Q: The target is an ENTH domain-containing protein from Pancrustacea, and the binder is a nanobody, numbered sequentially.

Target sequence: MSTFIRRYAKYINEKAISYRTVAFDFCKVKRGKEDGTLRTMATDQLLKTLPVLQAQLDALLDFDCTANELTNGVINSAFMLLFRDLIRLFACYNDGIINLLEKYFEMNKKQITRVF

Starting binder: QVQLVESGGGLVQAGDSLRLACAASGITSGLVIMGWFRQAPGKEREYIARIRLGDGATYYADSVKGRYTISRDNAKNTAYLQMNSLKPEDTANYYCAAVRTIPVRGGLIVTKYWGQGTQVTVSS

Here is the predicted structure of the unmutated complex.
Amino acid sequence: MSTFIRRYAKYINEKAISYRTVAFDFCKVKRGKEDGTLRTMATDQLLKTLPVLQAQLDALLDFDCTANELTNGVINSAFMLLFRDLIRLFACYNDGIINLLEKYFEMNKKQITRVF
Amino acid sequence: QVQLVESGGGLVQAGDSLRLACAASGITSGLVIMGWFRQAPGKEREYIARIRLGDGATYYADSVKGRYTISRDNAKNTAYLQMNSLKPEDTANYYCAAVRTIPVRGGLIVTKYWGQGTQVTVSS
Repeated sequence: MSTFIRRYAKYINEKAISYRTVAFDFCKVKRGKEDGTLRTMATDQLLKTLPVLQAQLDALLDFDCTANELTNGVINSAFMLLFRDLIRLFACYNDGIINLLEKYFEMNKKQITRVF
Repeated sequence: QVQLVESGGGLVQAGDSLRLACAASGITSGLVIMGWFRQAPGKEREYIARIRLGDGATYYADSVKGRYTISRDNAKNTAYLQMNSLKPEDTANYYCAAVRTIPVRGGLIVTKYWGQGTQVTVSS
């Protein structure tokens, strides 16, 4: 119980830090090629935003919960909310990566390899 | 580990059409974008068009919009550039480019490959 509460609080704190840093909630943004927040974001802002999103996603992926803990109704409800966040964060991250790769293609550079 | 080979260049008259092809070979898993640049003598290399291989979405530079069409054949790992209503100003060495991605721990390796180019000359 206390380990779960500590990990949940850690994620909520990281989510709050992300919001304070970028001024919007990654889990609530529009997505998609036409009006998606990260899909259409300018390169300068995108390069600043993706590390913040990665940190929030990493904090959620570090979350661990056993099958025994999931039999608790409160813990199970909290886990479902975290899973919903996870789906939304992955979709947001993919939008950002697609945007970045297309901008990278347009750069007038010789053959290069980058790690993001 | 990806080789890009352009073909279809040549000498044509103003108003003619040409179709360029770019065949990708080697380790082609993870190719996500293919497209074309061109470089006229004494000028910087210019982006022309790209196609996203997964869904076929296309994008064009304003200088060629409406005259050039990019397409792909994923079974052949090949991108095509149809160039219509060619002008002497389109004379350039045309380069194919592609972006490949490999997921790794903690990130994504992104590599951009270039072909050696094919010459297109448009005489008036």

A: All structures and binding effects here are model predictions, not experimental findings.

Q: True or false: replacing the binder's lysine 112 to alanine and tyrosine 113 to phenylalanine would favor binding.

A: False; the pair is predicted to strongly disfavor it. In CDR3, Lys112 rests against the target's Tyr104 and Phe105, hydrogen bonds to the backbone of Phe105 and Met107, and pairs backbones with Ile112. Binder Tyr113 only grazes target Gln111. The new design has no reliable placement. Losing lysine's amino group may be responsible, though the replacements are not separated.

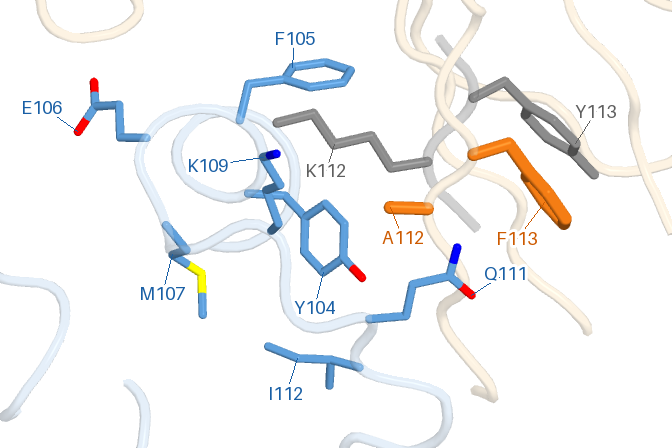
Lysine 112 to alanine and tyrosine 113 to phenylalanine near target Tyr104, Phe105, Met107 and Gln111, with old side chains gray, new ones orange and target residues blue. Each close-up shows one of several predicted models, with close polar atoms joined by dashes; some don't hold up in repeat predictions, and the text doesn't count them.

Q: Explain what glycine 106 to isoleucine does to binding.

A: It leaves predicted binding about unchanged. This CDR3 glycine brushes target Phe116, and isoleucine brushes Val115 too, apparently too lightly to help. Binder Trp114 loses its hydrogen bond to the backbone of target Lys109. The starting design remains the running best.

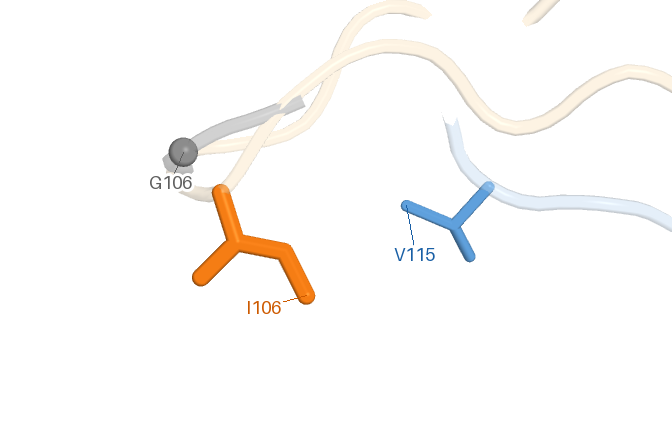
Glycine 106 to isoleucine near target Val115, with the old binder overlaid on the new pose.

Q: Do glycine 35 to serine and isoleucine 109 to valine improve affinity?

A: No, predicted affinity drops sharply. Gly35 in CDR1 just reaches target Phe105, while Ile109 in CDR3 skims target Thr113, Arg114 and Val115. No dependable pose remains, and such faint contacts don't explain why.

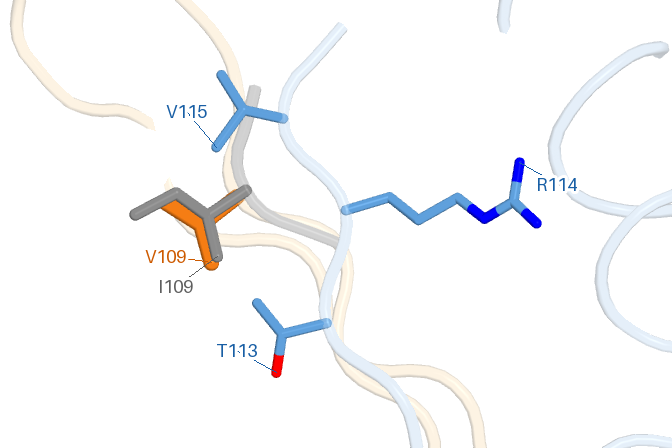
Isoleucine 109 to valine, overlaid on the earlier pose beside target Thr113, Arg114 and Val115.

Q: Is lysine 112 to tyrosine bad news for binding?

A: Yes, predicted binding is weaker, and the pose becomes uncertain. This replacement stands alone, so position 112 itself matters. A rigid ring probably cannot reach the backbone oxygens of target Phe105 and Met107 as flexible, positively charged lysine can.

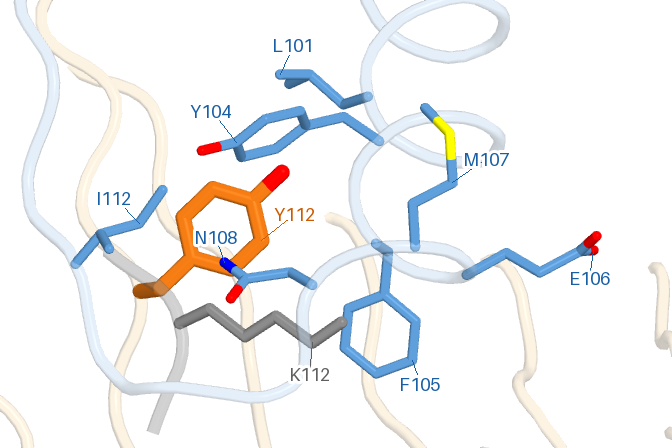
Lysine 112 to tyrosine near target Tyr104, Phe105, Met107 and Ile112.

Q: True or false: threonine 111 to tyrosine would favor binding.

A: False; it is expected to disfavor binding greatly. Thr111 in CDR3 hydrogen bonds to target Thr113, between binder residues that pair with the target's strand. With tyrosine, the binder finds no convincing position. Threonine's small, branched side chain suits strands, and a large ring may disturb both the bond and the pairing.

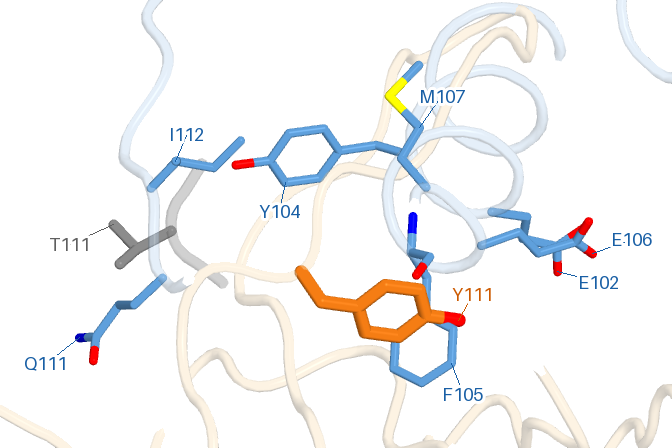
Threonine 111 to tyrosine, overlaid on the earlier pose near target Tyr104, Phe105, Gln111 and Ile112.

Q: What do arginine 50 to glycine and lysine 112 to valine do to binding?

A: They severely impair modelled binding. Arg50 in CDR2 lies against target Phe105 and forms salt bridges with Glu102 and Glu106. Glycine has no side chain for either job, and valine cannot supply lysine's side-chain hydrogen bonds. Either loss could explain why no clear pose emerges.

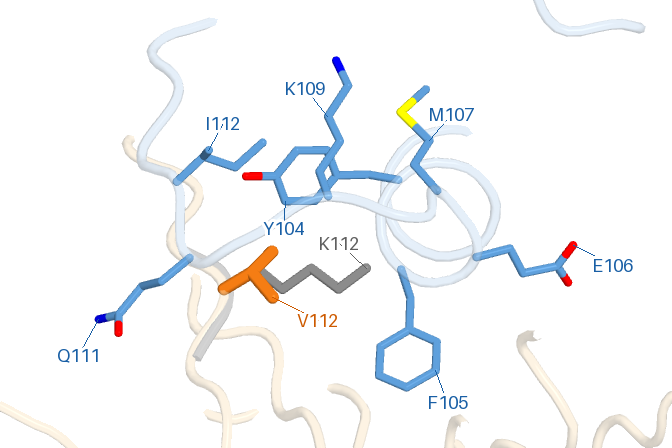
Lysine 112 to valine, overlaid on the earlier pose near target Tyr104, Phe105 and Met107.

Q: Does lysine 112 to leucine improve affinity?

A: No, computed affinity falls steeply, with no trustworthy pose. Leucine could in principle mimic lysine's hydrocarbon contact with target Tyr104 and Phe105, but it has no amino group. This suggests that a nonpolar surface alone is insufficient here.

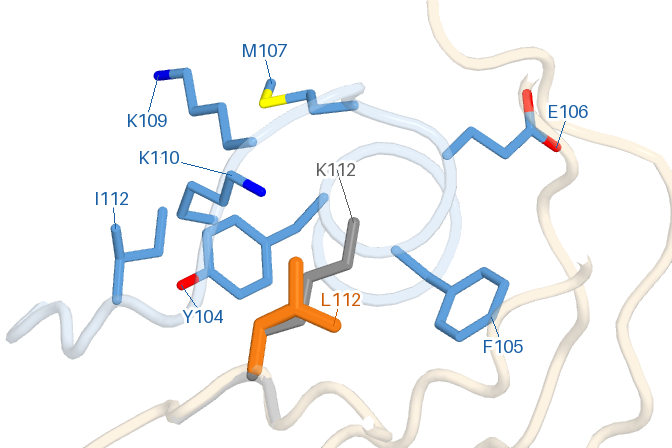
Lysine 112 to leucine, overlaid on the earlier pose near target Tyr104, Phe105 and Met107.

Q: Are leucine 108 to aspartate and lysine 112 to proline bad news for binding?

A: Yes, very bad news in the prediction. Leu108 in CDR3 pairs backbones with target Phe116, as Lys112 does with target Ile112. Proline lacks the amide hydrogen used in strand pairing, and aspartate puts a charge near a hydrophobic residue. The pose is unresolved, and either could contribute.

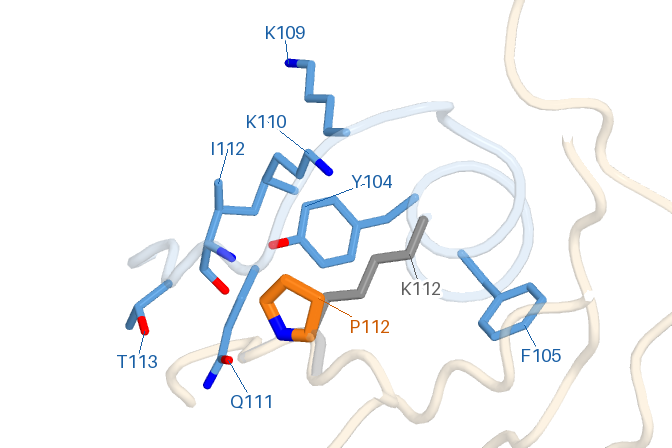
Lysine 112 to proline, overlaid on the earlier pose near target Phe105, Gln111, Ile112 and Thr113.

Q: True or false: tyrosine 59 to leucine would favor binding.

A: False; predicted binding is essentially unaffected. Tyr59 in CDR2 grazes target Arg39 and Glu102, whereas leucine grazes Glu106. Binder Arg50 loses its packing and salt bridge with Glu106, so that pairing seems dispensable here. The running best is still the starting design.

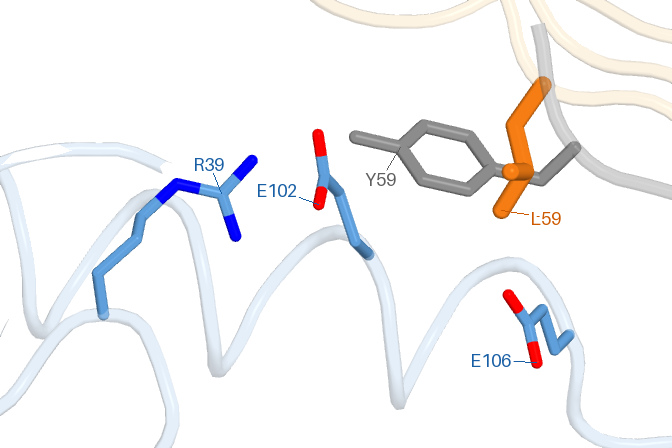
Tyrosine 59 to leucine near target Arg39, Glu102 and Glu106.

Q: Explain what glycine 35 to serine and leucine 108 to phenylalanine do to binding.

A: They greatly impair predicted binding, leaving no settled pose. Leu108's backbone bond to target Phe116 needs no particular side chain, though a ring might crowd it. Both designs containing Ser35 fare very poorly, hinting at little room near target Phe105, but serine never appears alone.

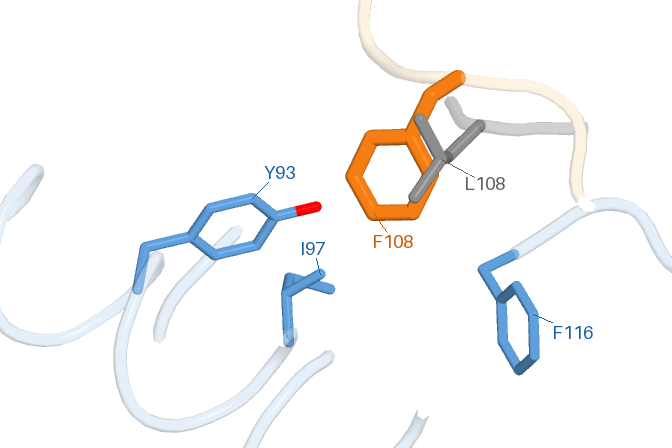
Leucine 108 to phenylalanine, overlaid on the earlier pose near target Tyr93, Ile97 and Phe116.

Q: Do glycine 54 to isoleucine and glycine 107 to alanine improve affinity?

A: Yes, predicted affinity improves. Position 54 in CDR2 has no steady target contact before or after. In CDR3, Gly107 brushes target Phe116, and alanine also brushes Val115.

Elsewhere, target Glu34 gains a salt bridge from binder Arg52 and a hydrogen bond from Tyr59, although the binder's like-charged Asp55 also comes close. Binder Trp114 loses its bond to target Lys109. Replacing flexible glycines may steady the loops, but neither replacement can be credited alone. Both carry forward into the new running best.

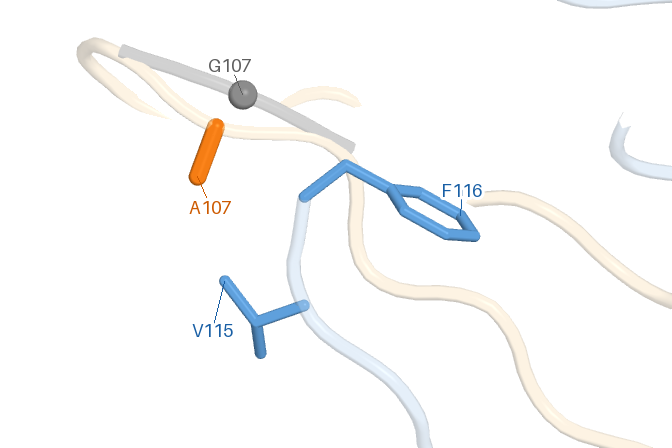
Glycine 107 to alanine near target Val115 and Phe116.

Q: Are isoleucine 33 to valine and leucine 108 to serine bad news for binding?

A: Yes, modelled binding is far weaker than the running best's. Ile33 in CDR1 nestles against target Leu101, Glu102 and Phe105, and Leu108 pairs with Phe116. The new design cannot be placed reliably. Both replacements remove hydrophobic bulk, which may loosen the fit.

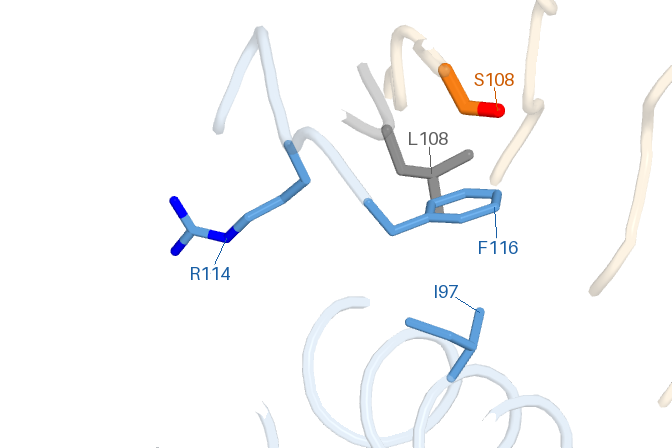
Leucine 108 to serine near target Ile97, Arg114 and Phe116.

Q: True or false: isoleucine 33 to tyrosine and alanine 97 to valine would favor binding.

A: False; they are predicted to disfavor it. Tyr33 keeps contact with target Leu101 and Phe105 but loses Glu102. Val97 in CDR3 meets Phe105, as alanine does. Binder Val32 gains contact with target Leu101, but Arg45 loses its hydrogen bonds to target Asn108, and Arg50 stops packing against Glu106. The added bulk may nudge the binder out of position.

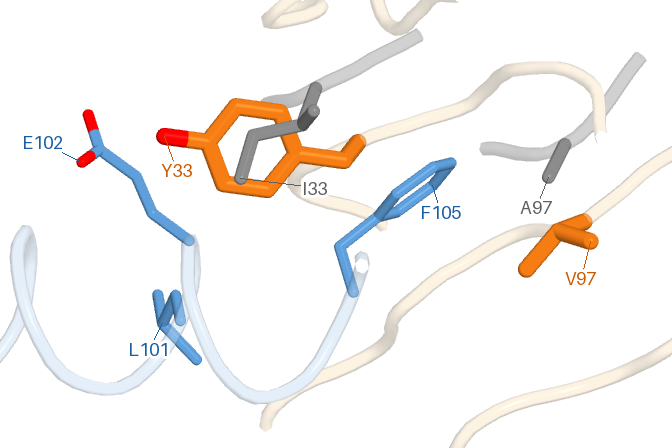
Isoleucine 33 to tyrosine and alanine 97 to valine near target Leu101, Glu102 and Phe105.

Q: What do alanine 57 to arginine and valine 99 to glycine do to binding?

A: They impair computed binding heavily, and no firm pose results. Ala57 in CDR2 only skims target Glu34, while Val99 in CDR3 presses on target Phe105. Arginine might complement the glutamate, but glycine removes nonpolar packing and could loosen the loop. Their separate effects are unknown.

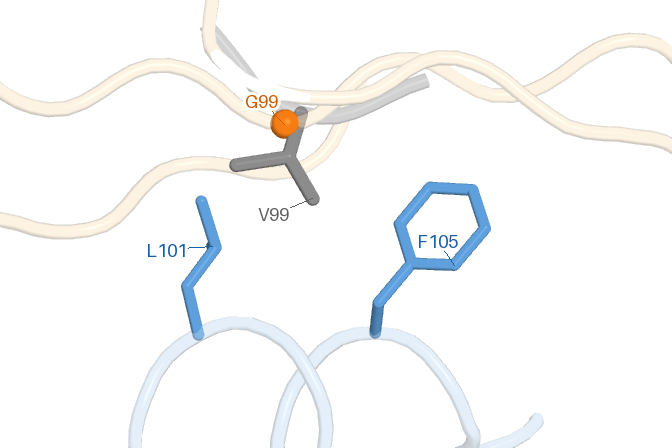
Valine 99 to glycine near target Leu101 and Phe105.

Q: Do methionine 34 to valine and leucine 108 to lysine improve affinity?

A: No, expected affinity drops. Position 34 in CDR1 grazes target Phe105 either way, and Lys108 keeps the backbone bond to target Phe116. However, binder Arg52, Asp55 and Tyr59 all lose their interactions with target Glu34. That may account for the decline, though the local contacts don't show what causes it.

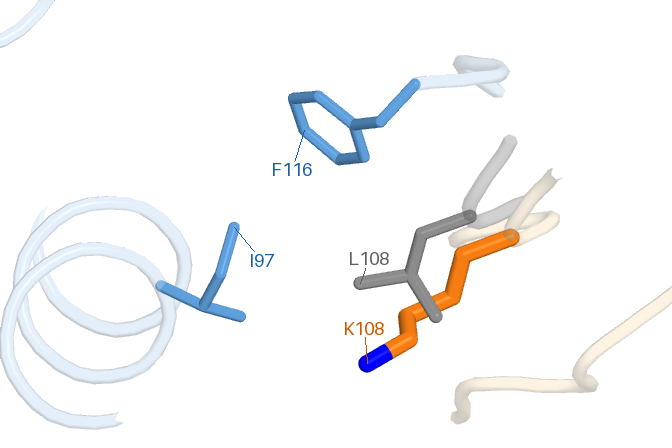
Leucine 108 to lysine near target Ile97 and Phe116.

Q: Is leucine 31 to proline bad news for binding?

A: No, the prediction is good news. Leu31 in CDR1 has no lasting target contact, whereas proline sits against Asn94, Ile97 and Ile98 on a target helix. Its compact, rigid ring may set the loop against this largely nonpolar patch.

Binder Val99 gains contact with target Leu101, Thr101 meets target Ile97, and Val104's backbone hydrogen bonds to target Gln54. These gains apparently outweigh the loss of a hydrogen bond each from binder Arg45 and Tyr59, and of Lys112's packing on target Phe105. Pro31 carries forward.

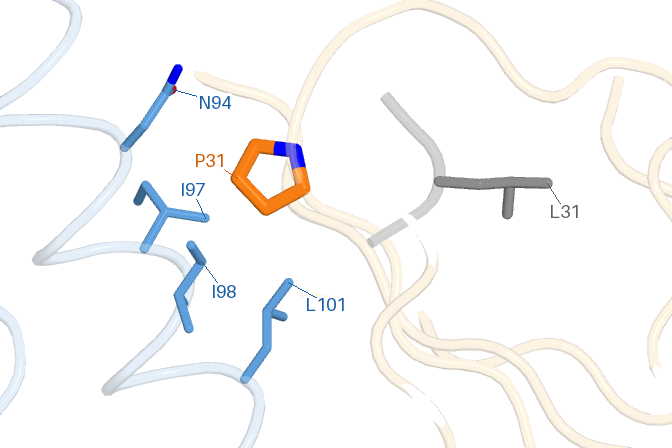
Leucine 31 to proline near target Asn94, Ile97, Ile98 and Leu101, with the old binder overlaid on the new pose.

Q: Which design is best overall?

A: The one combining leucine 31 to proline, glycine 54 to isoleucine and glycine 107 to alanine. Its predicted binding is far better than the starting design's, though confidence in the interface is only moderate.

Final binder: QVQLVESGGGLVQAGDSLRLACAASGITSGPVIMGWFRQAPGKEREYIARIRLIDGATYYADSVKGRYTISRDNAKNTAYLQMNSLKPEDTANYYCAAVRTIPVRGALIVTKYWGQGTQVTVSS

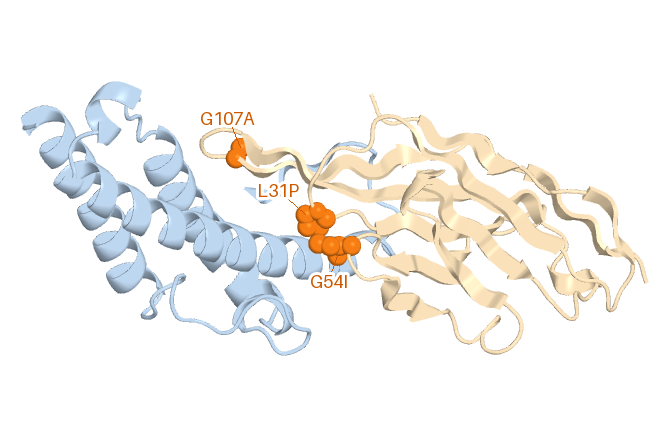
The whole final complex, with the target pale blue, the binder pale orange and side chains that differ from the start as orange spheres.

Q: What does this target want from a binder?

A: The predictions favor snug nonpolar cover over the target's Ile97, Ile98, Leu101 and Phe105. Binder Pro31, Ile33, Ala97 and Val99 supply much of it, with the framework rings Phe37 and Tyr47 also meeting Phe105. Nearby acids suit positive partners: binder Arg50 bridges target Glu102 and Glu106, Arg52 bridges Glu34 and Glu102, and Arg105 bridges Asp62.

They also favor a CDR3 that pairs backbones with the target's terminal strand, with hydrophobic Leu108 and Val110, small Thr111, and Lys112 bonding to the backbone of target Phe105 and Met107.

The clearest things to avoid are replacing Lys112, as shown with tyrosine and leucine, and putting tyrosine at 111. Serine at 35, glycine at 50 or 99, and departures from Ile33 or Leu108 also accompany weaker predicted binding, but only in paired replacements, so those warnings are less certain.